The target is Tyrosine specific protein phosphatases domain-containing protein.

Target sequence: MSDNIISIIDLNSNLDETYERLKPKKHNIYWNVLDCYSVQDYKPITNNALLIRMLEPIRGNKCYDLDIKNINLYKEVVCIRCDDIEKQIQEQTILFNDNHAKQIQTTLYNNYDEIVVHCNAGISRSAGIMLAVAEYLNDTEMIDYINKCGFYMPNRYITKVLLNTLNKEVK

Starting minibinder sequence: MTKKEIKVKLKIVSKRSKVFVEEAIRLLDEPPGEYRNYKLDKIEEKIQKLNRVFKRLIKEAKQ

All structures and outcomes described here are computed predictions, and none has been tested experimentally.

## Variant 1: R16L + R56W

R16L + R56W ranks lower than the starting design, which remains the running best. Before the swaps, Arg16 in binder helix 1 lies against target Ile123 and Phe151 and hydrogen bonds to the Phe151 backbone, while Arg56 in helix 2 has no steady partner. The variant cannot be placed on the target with confidence. Losing the Arg16 contacts is the likelier cause, although neither swap is tested alone.

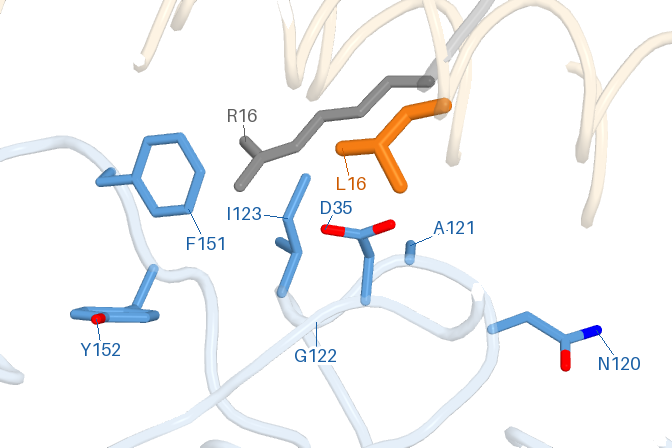
R16L near target Asp35, Ile123 and Phe151, with the old side chain in gray, the new one in orange and target residues in blue. The close-ups each come from a single predicted structure, whose polar contacts are dashed; only those that persist from model to model count as bonds in the text.

## Variant 2: K15L

K15L, in helix 1, ranks higher and becomes the running best. The lysine hydrogen bonds to target Thr18 and Ser38, whereas the leucine rests against target Asp35. Elsewhere, binder Tyr38 and Arg56 gain hydrogen bonds to the backbones of target Glu86 and Cys149, respectively. Despite its polar neighbours, position 15 appears to suit a nonpolar side chain, perhaps because it avoids the cost of partly burying a charge.

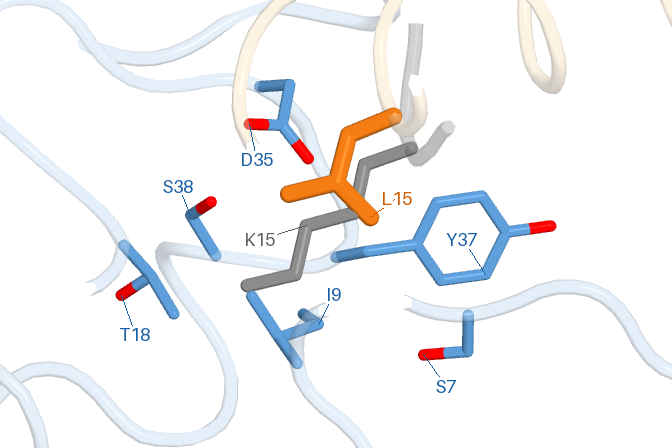
K15L beside target Thr18, Asp35, Tyr37 and Ser38.

## Variant 3: E45R + K46M

The helix 2 pair E45R + K46M ranks higher, and both swaps are carried forward. Binder position 45 touches target Met153 before and after. Position 46 gives up a salt bridge to target Asp84, keeps its contact with Met153 and adds one with Ile123. The pose shifts, moving binder Arg16 from target Phe151 toward Ala121 and Gly122. Methionine plausibly suits its hydrophobic neighbours better than lysine does, but the gain cannot be assigned to either swap.

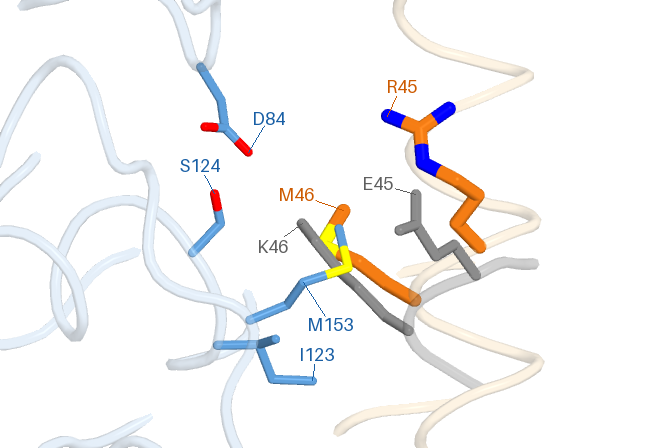
K46M and E45R with target Asp84, Ile123, Ser124 and Met153.

## Variant 4: L10K + K42L

With L10K + K42L the design ranks far lower, so the running best stands. Position 10, in binder helix 1, makes no steady target contact with either side chain. Binder Lys42, in helix 2, forms salt bridges with target Asp84 and Glu86 and a hydrogen bond with Ser124. Leucine merely lies against Asp84, and the pose shifts. Removing the positive charge from this acidic patch probably explains much of the drop, though L10K could also disturb the binder's own fold.

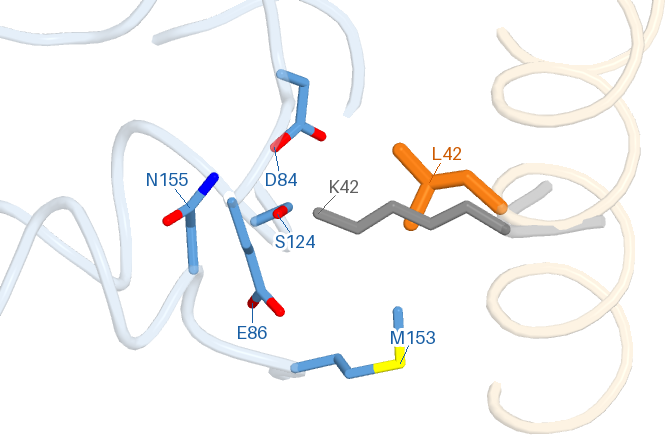
K42L among target Asp84, Glu86, Ser124 and Met153.

## Variant 5: I47A

I47A ranks higher and joins the running best. Neither isoleucine nor alanine at this helix 2 position has a steady target contact. The pose shifts: binder Arg16 regains its hydrogen bond to the target Phe151 backbone and stops packing against Gly122, while binder Leu50 leaves target Ile123. These contacts do not clearly explain the gain, which may be an indirect effect of how the helices settle.

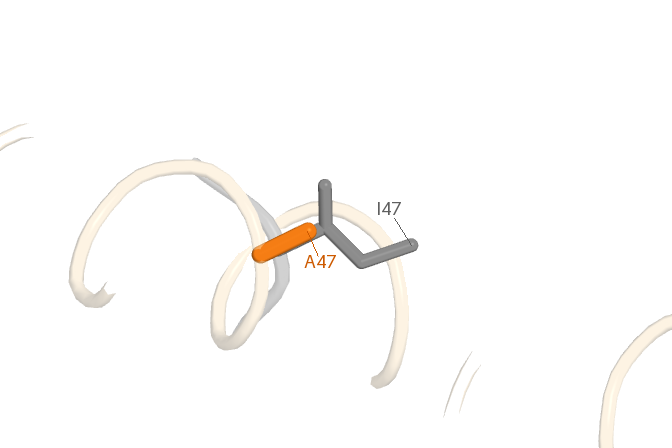
I47A, with no target residue near enough to be drawn.

## Variant 6: F20L + I43T

F20L + I43T ranks higher, and the pair is kept. Binder Leu20, in helix 1, contacts target Ala121 and Ile123 as the phenylalanine does, and position 43 in helix 2 stays out of steady contact. Binder Ile12 now reaches target Tyr19. Binder Arg16 trades hydrogen bonds to the backbones of target Ala121 and Phe151 for a salt bridge with Asp35 and packing against Gly122. The smaller leucine may let helix 1 seat better, but its effect is not separated from that of I43T.

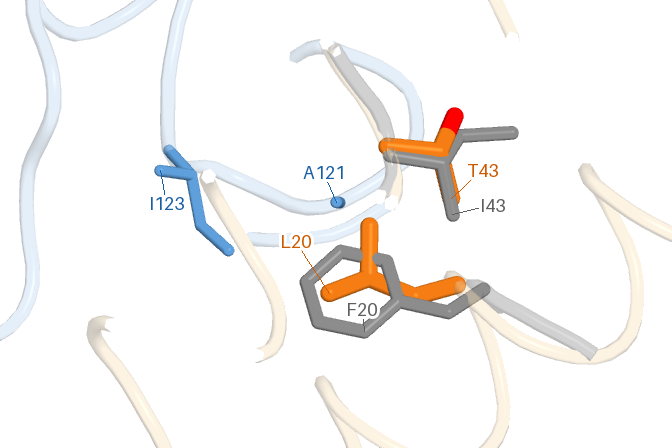
F20L and I43T, shown with target Ala121 and Ile123.

## Variant 7: K39R

K39R ranks about level with the running best and is not adopted. Lysine and arginine at this helix 2 position both lie against target Asp84. The swap preserves a long, positively charged side chain beside an acidic residue, and the larger guanidinium group finds no new partner, which fits the unchanged rank.

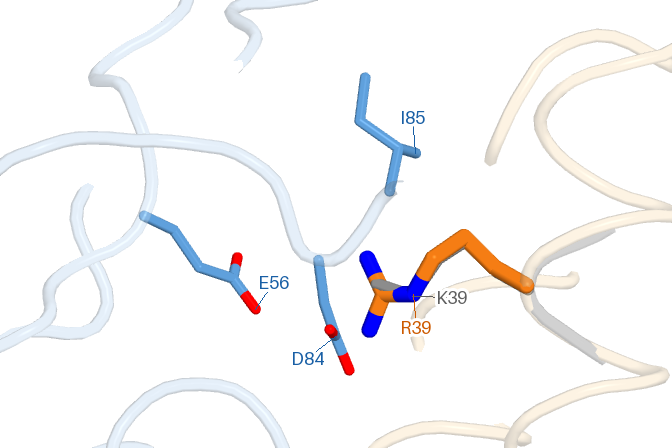
K39R near target Glu56, Asp84 and Ile85.

## Variant 8: R16M + L50F

The variant carrying R16M + L50F ranks far lower and is dropped. Binder Arg16 hydrogen bonds to the backbones of target Val33 and Gly122, pairs with Asp35 and lies along Ala121 to Ile123. Methionine cannot reproduce those polar interactions and only grazes target Arg21 and Phe151. In helix 2, binder Phe50 keeps the leucine's contact with target Ile123 and adds Phe151. Binder Lys9 loses its salt bridge to target Glu20, and binder Ile12 leaves target Thr18 and Tyr19. Together with variant 1, this suggests that Arg16 anchors helix 1, although both variants carry a second swap.

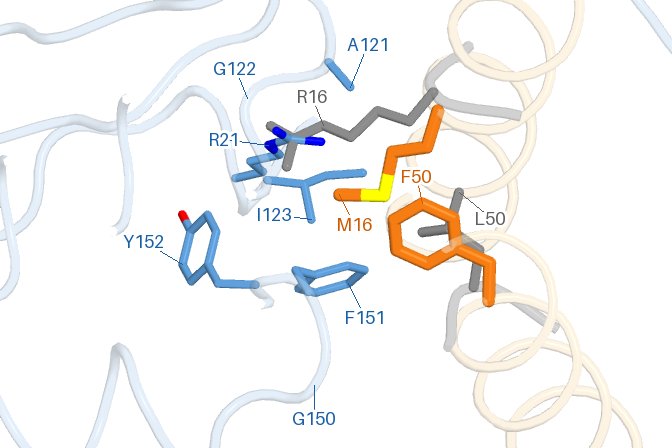
R16M and L50F with target Arg21, Gly122, Ile123 and Phe151.

## Variant 9: I12Q + L15M

I12Q + L15M, both in helix 1, leaves the rank about the same, and neither swap is kept. Binder Gln12 retains the isoleucine's contacts with target Thr18, Tyr19 and Phe151, loses Glu20 and adds a hydrogen bond to the Thr18 backbone. Binder Met15 stays against target Asp35 and Tyr37 but loses Thr18. Both positions seem to accept another uncharged side chain of similar size, unless the effects offset each other.

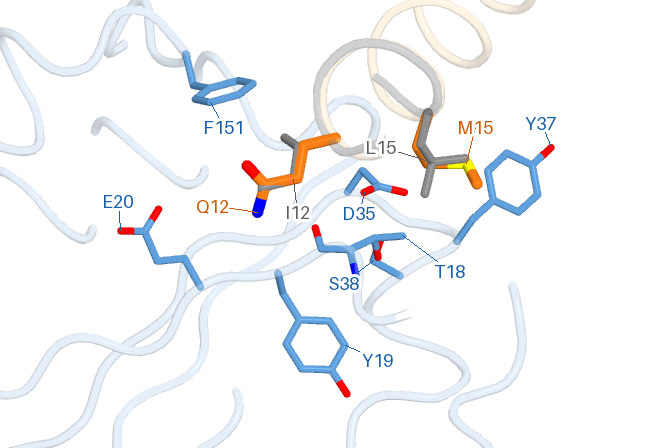
I12Q and L15M beside target Thr18, Tyr19, Asp35, Tyr37 and Phe151.

## Variant 10: K39Y

K39Y ranks lower, leaving the running best unchanged. The tyrosine keeps the lysine's contact with target Asp84, hydrogen bonds to its backbone and reaches Ile85. Nearby in helix 2, however, binder Tyr35 loses its hydrogen bond to target Asp83, and binder Glu34 leaves target Ile89. Since arginine is tolerated here, the cost may come from the bulky ring or from losing a positive charge beside an acidic loop.

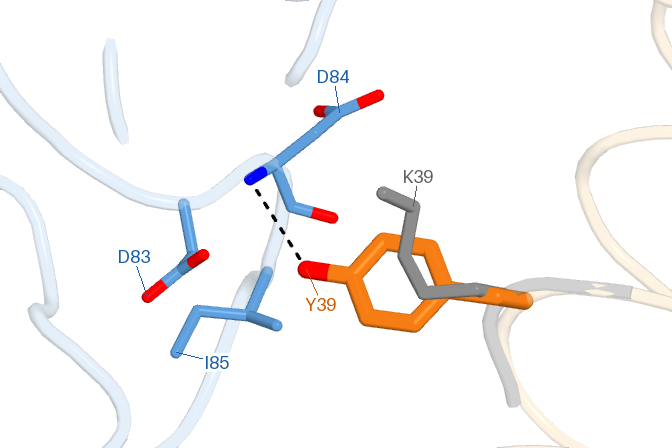
K39Y next to target Asp83, Asp84 and Ile85.

## Variant 11: K11R

The helix 1 swap K11R makes no clear difference to the rank and is not retained. The lysine only brushes the target loop from Leu15 to Thr18. Arginine hydrogen bonds to the backbone of target Leu15 and rests on Asp16, while binder Arg16 loses its salt bridge to target Asp35. The new contacts may be too peripheral to matter, or may be offset by that loss.

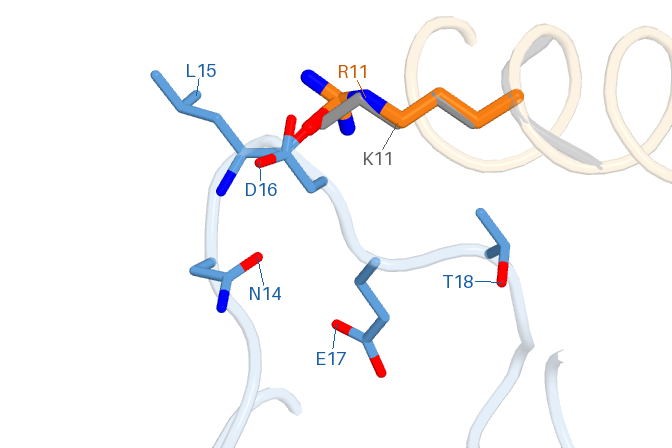
K11R alongside target residues Asn14 to Thr18.

## Variant 12: I12M + R45W

I12M + R45W ranks about the same, so the running best is unchanged. Binder Met12 keeps contact with target Tyr19, Glu20 and Phe151 but not Thr18. Binder Trp45 lies on target Met153, as arginine and glutamate do, so that contact appears to need no particular chemistry. Elsewhere, binder Lys9 gains a hydrogen bond to target Tyr145, and binder Tyr38 loses its hydrogen bonding to target Glu86.

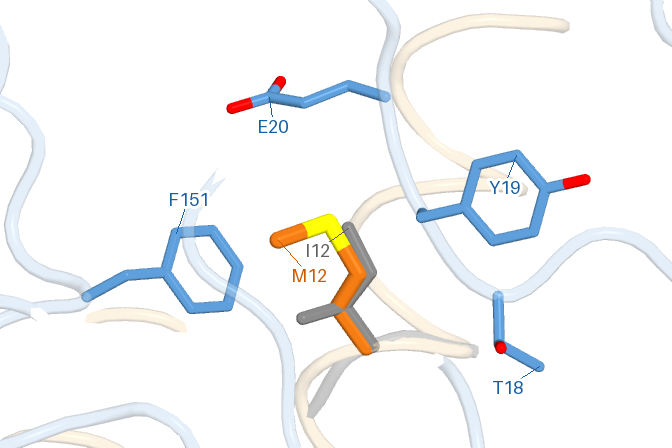
I12M with target Thr18, Tyr19, Glu20 and Phe151.

## Variant 13: K9L + L15D

Combining K9L + L15D in helix 1 gives a design that ranks far lower and is discarded. In the running best, binder Lys9 pairs with target Glu20 and touches Phe151, and binder Leu15 sits against target Thr18, Asp35 and Tyr37. The variant has no reliable placement from which to read new contacts. An aspartate beside target Asp35 would be expected to repel it, and leucine cannot form the Glu20 salt bridge, so either swap or both may be responsible.

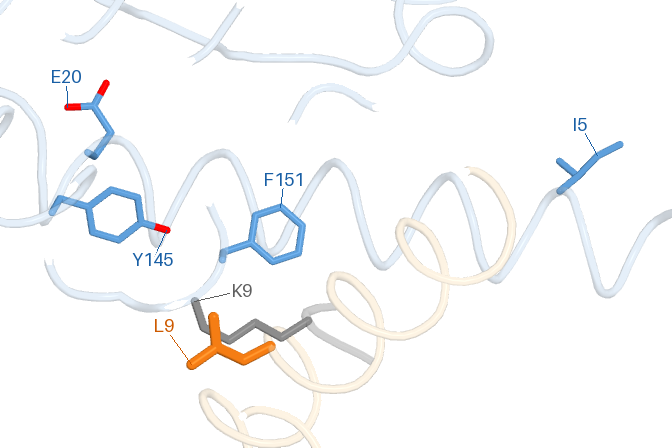
K9L near target Ile5, Glu20, Tyr145 and Phe151.

## Variant 14: K4V + K42R

K4V + K42R ranks on a par with the running best and is not carried forward. At the start of binder helix 1, Lys4 skims target Asp10, whereas valine contacts target Leu11. Binder Arg42 preserves the lysine's salt bridges to target Asp84 and Glu86 and its hydrogen bond to Ser124. Set beside variant 4, this supports the inference that position 42 needs a positive hydrogen bond donor.

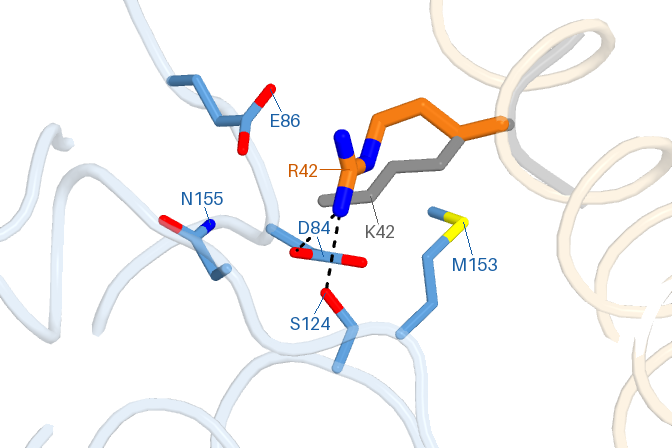
K42R facing target Asp84, Glu86 and Ser124.

## Variant 15: K9S + L20R

K9S + L20R ranks far lower, and neither swap is kept. Binder Ser9 lacks the lysine's salt bridge to target Glu20 and makes only faint contact with target Ile9 and Phe151. Binder Arg20 loses the leucine's contacts with target Ala121 and Ile123 and finds no steady replacement. Binder Ile12 and Leu15 also come away from target Thr18. A charge at a nonpolar site and a missing salt bridge could each loosen helix 1.

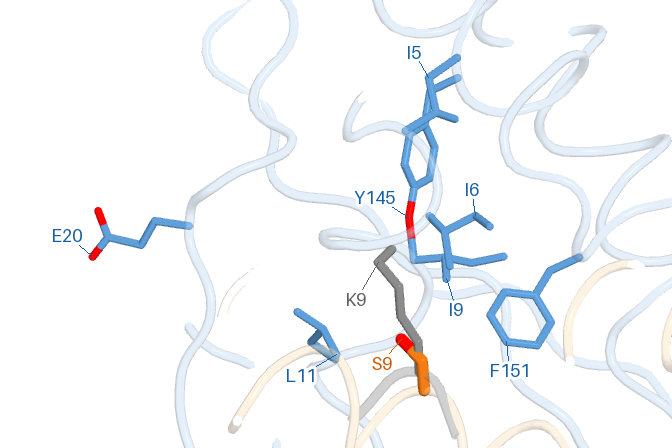
K9S with target Ile9, Glu20, Tyr145 and Phe151.

## Variant 16: I25L + V53S

The rank is essentially unchanged by I25L + V53S, and the running best stays. Position 25, in binder helix 1, has no steady target contact before or after. In helix 2, binder Val53 rests on target Gly150 and Phe151, while serine instead hydrogen bonds to the Gly150 backbone. That polar contact may compensate for the lost packing.

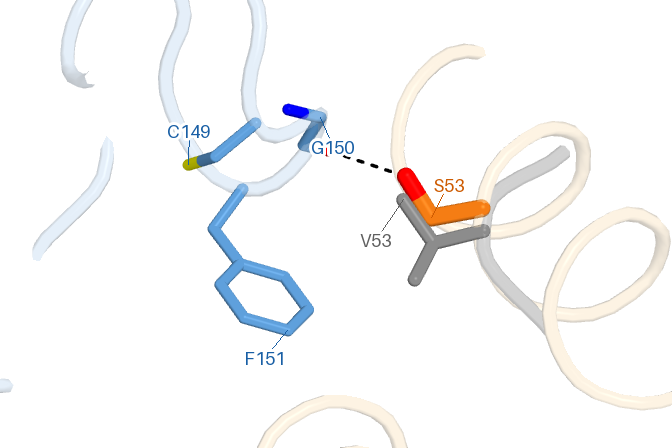
V53S beside target Cys149, Gly150 and Phe151.

## Variant 17: V8E + L20Q

The helix 1 pair V8E + L20Q ranks lower and is set aside. Binder Val8 lightly touches target Tyr19 and Glu20, whereas glutamate contacts target Asn14. Binder Gln20 keeps only a trace of the leucine's contact with target Ala121 and Ile123. Binder Lys9 also loses its salt bridge, and binder Ile12 leaves target Thr18 and Tyr19. With variant 15, this points to a nonpolar preference at position 20, although V8E may contribute.

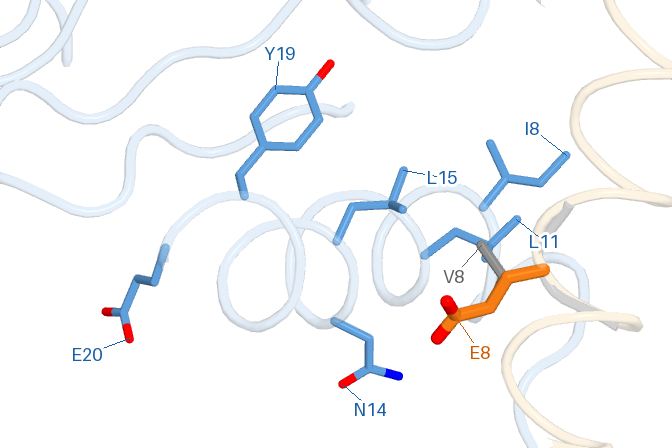
V8E near target Asn14, Tyr19 and Glu20.

## Variant 18: K4Y + V8M

K4Y + V8M ranks about the same and is not adopted. Both swaps turn marginal contacts into steadier ones: binder Tyr4 lies against target Asp10 and Ser13, and binder Met8 against target Glu20. As in variant 14, extra packing at the start of helix 1 seems to add little.

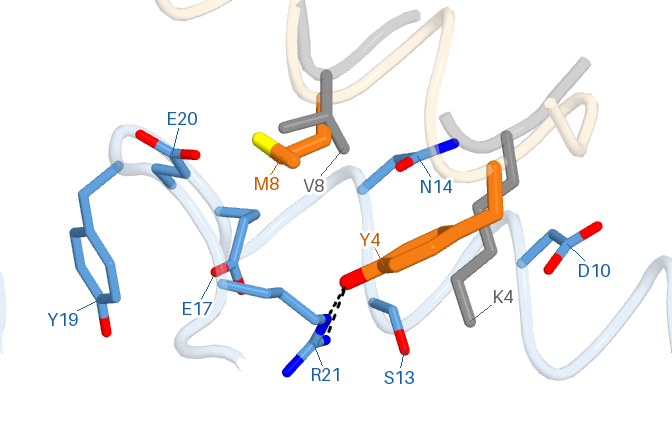
K4Y and V8M with target Asp10, Ser13, Tyr19 and Glu20.

## The final design

The best design overall is variant 6, which carries K15L + F20L + I43T + E45R + K46M + I47A. It ranks far higher than the starting design, and its interface is predicted with confidence.

Final sequence: MTKKEIKVKLKIVSLRSKVLVEEAIRLLDEPPGEYRNYKLDKTERMAQKLNRVFKRLIKEAKQ

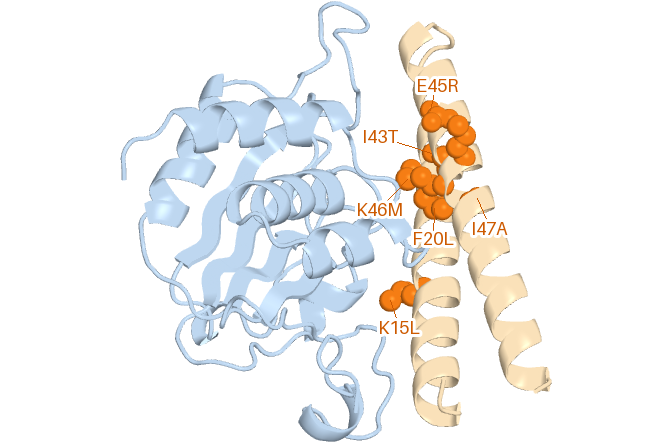
The whole final complex, with the target in pale blue, the binder in pale orange and side chains that differ from the start as orange spheres.

## What the predictions favor

On binder helix 1, the predictions favor arginine at position 16, reaching the backbones of target Val33 and Gly122. Its salt bridge to target Asp35 seems dispensable, since variants 9, 11 and 16 lose it without dropping in rank. Around it they favor uncharged packing: binder Ile12 on target Thr18, Tyr19 and Phe151, binder Leu15 on target Asp35 and Tyr37, and binder Leu20 on target Ala121 and Ile123. Binder Lys9 supplies a positive partner for target Glu20.

On binder helix 2, they favor lysine or arginine at positions 39 and 42, beside the acidic target loop containing Asp84 and Glu86, and methionine at 46 against target Ile123 and Met153. Binder Tyr35 and Tyr38 also engage that acidic loop, and Val19 in helix 1 lies on target Tyr37 and Ala121, but these positions are never varied. Away from the interface, alanine is preferred to isoleucine at binder position 47.

The changes to avoid in the binder are replacing Arg16 or Lys42 with a nonpolar residue, removing the charge at 9, and placing an acid at 15, a polar or charged residue at 20, or tyrosine at 39. Most of these preferences are inferred from paired swaps. The best supported, because single swaps isolate them, are leucine over lysine at 15, alanine over isoleucine at 47, and a basic residue over tyrosine at 39.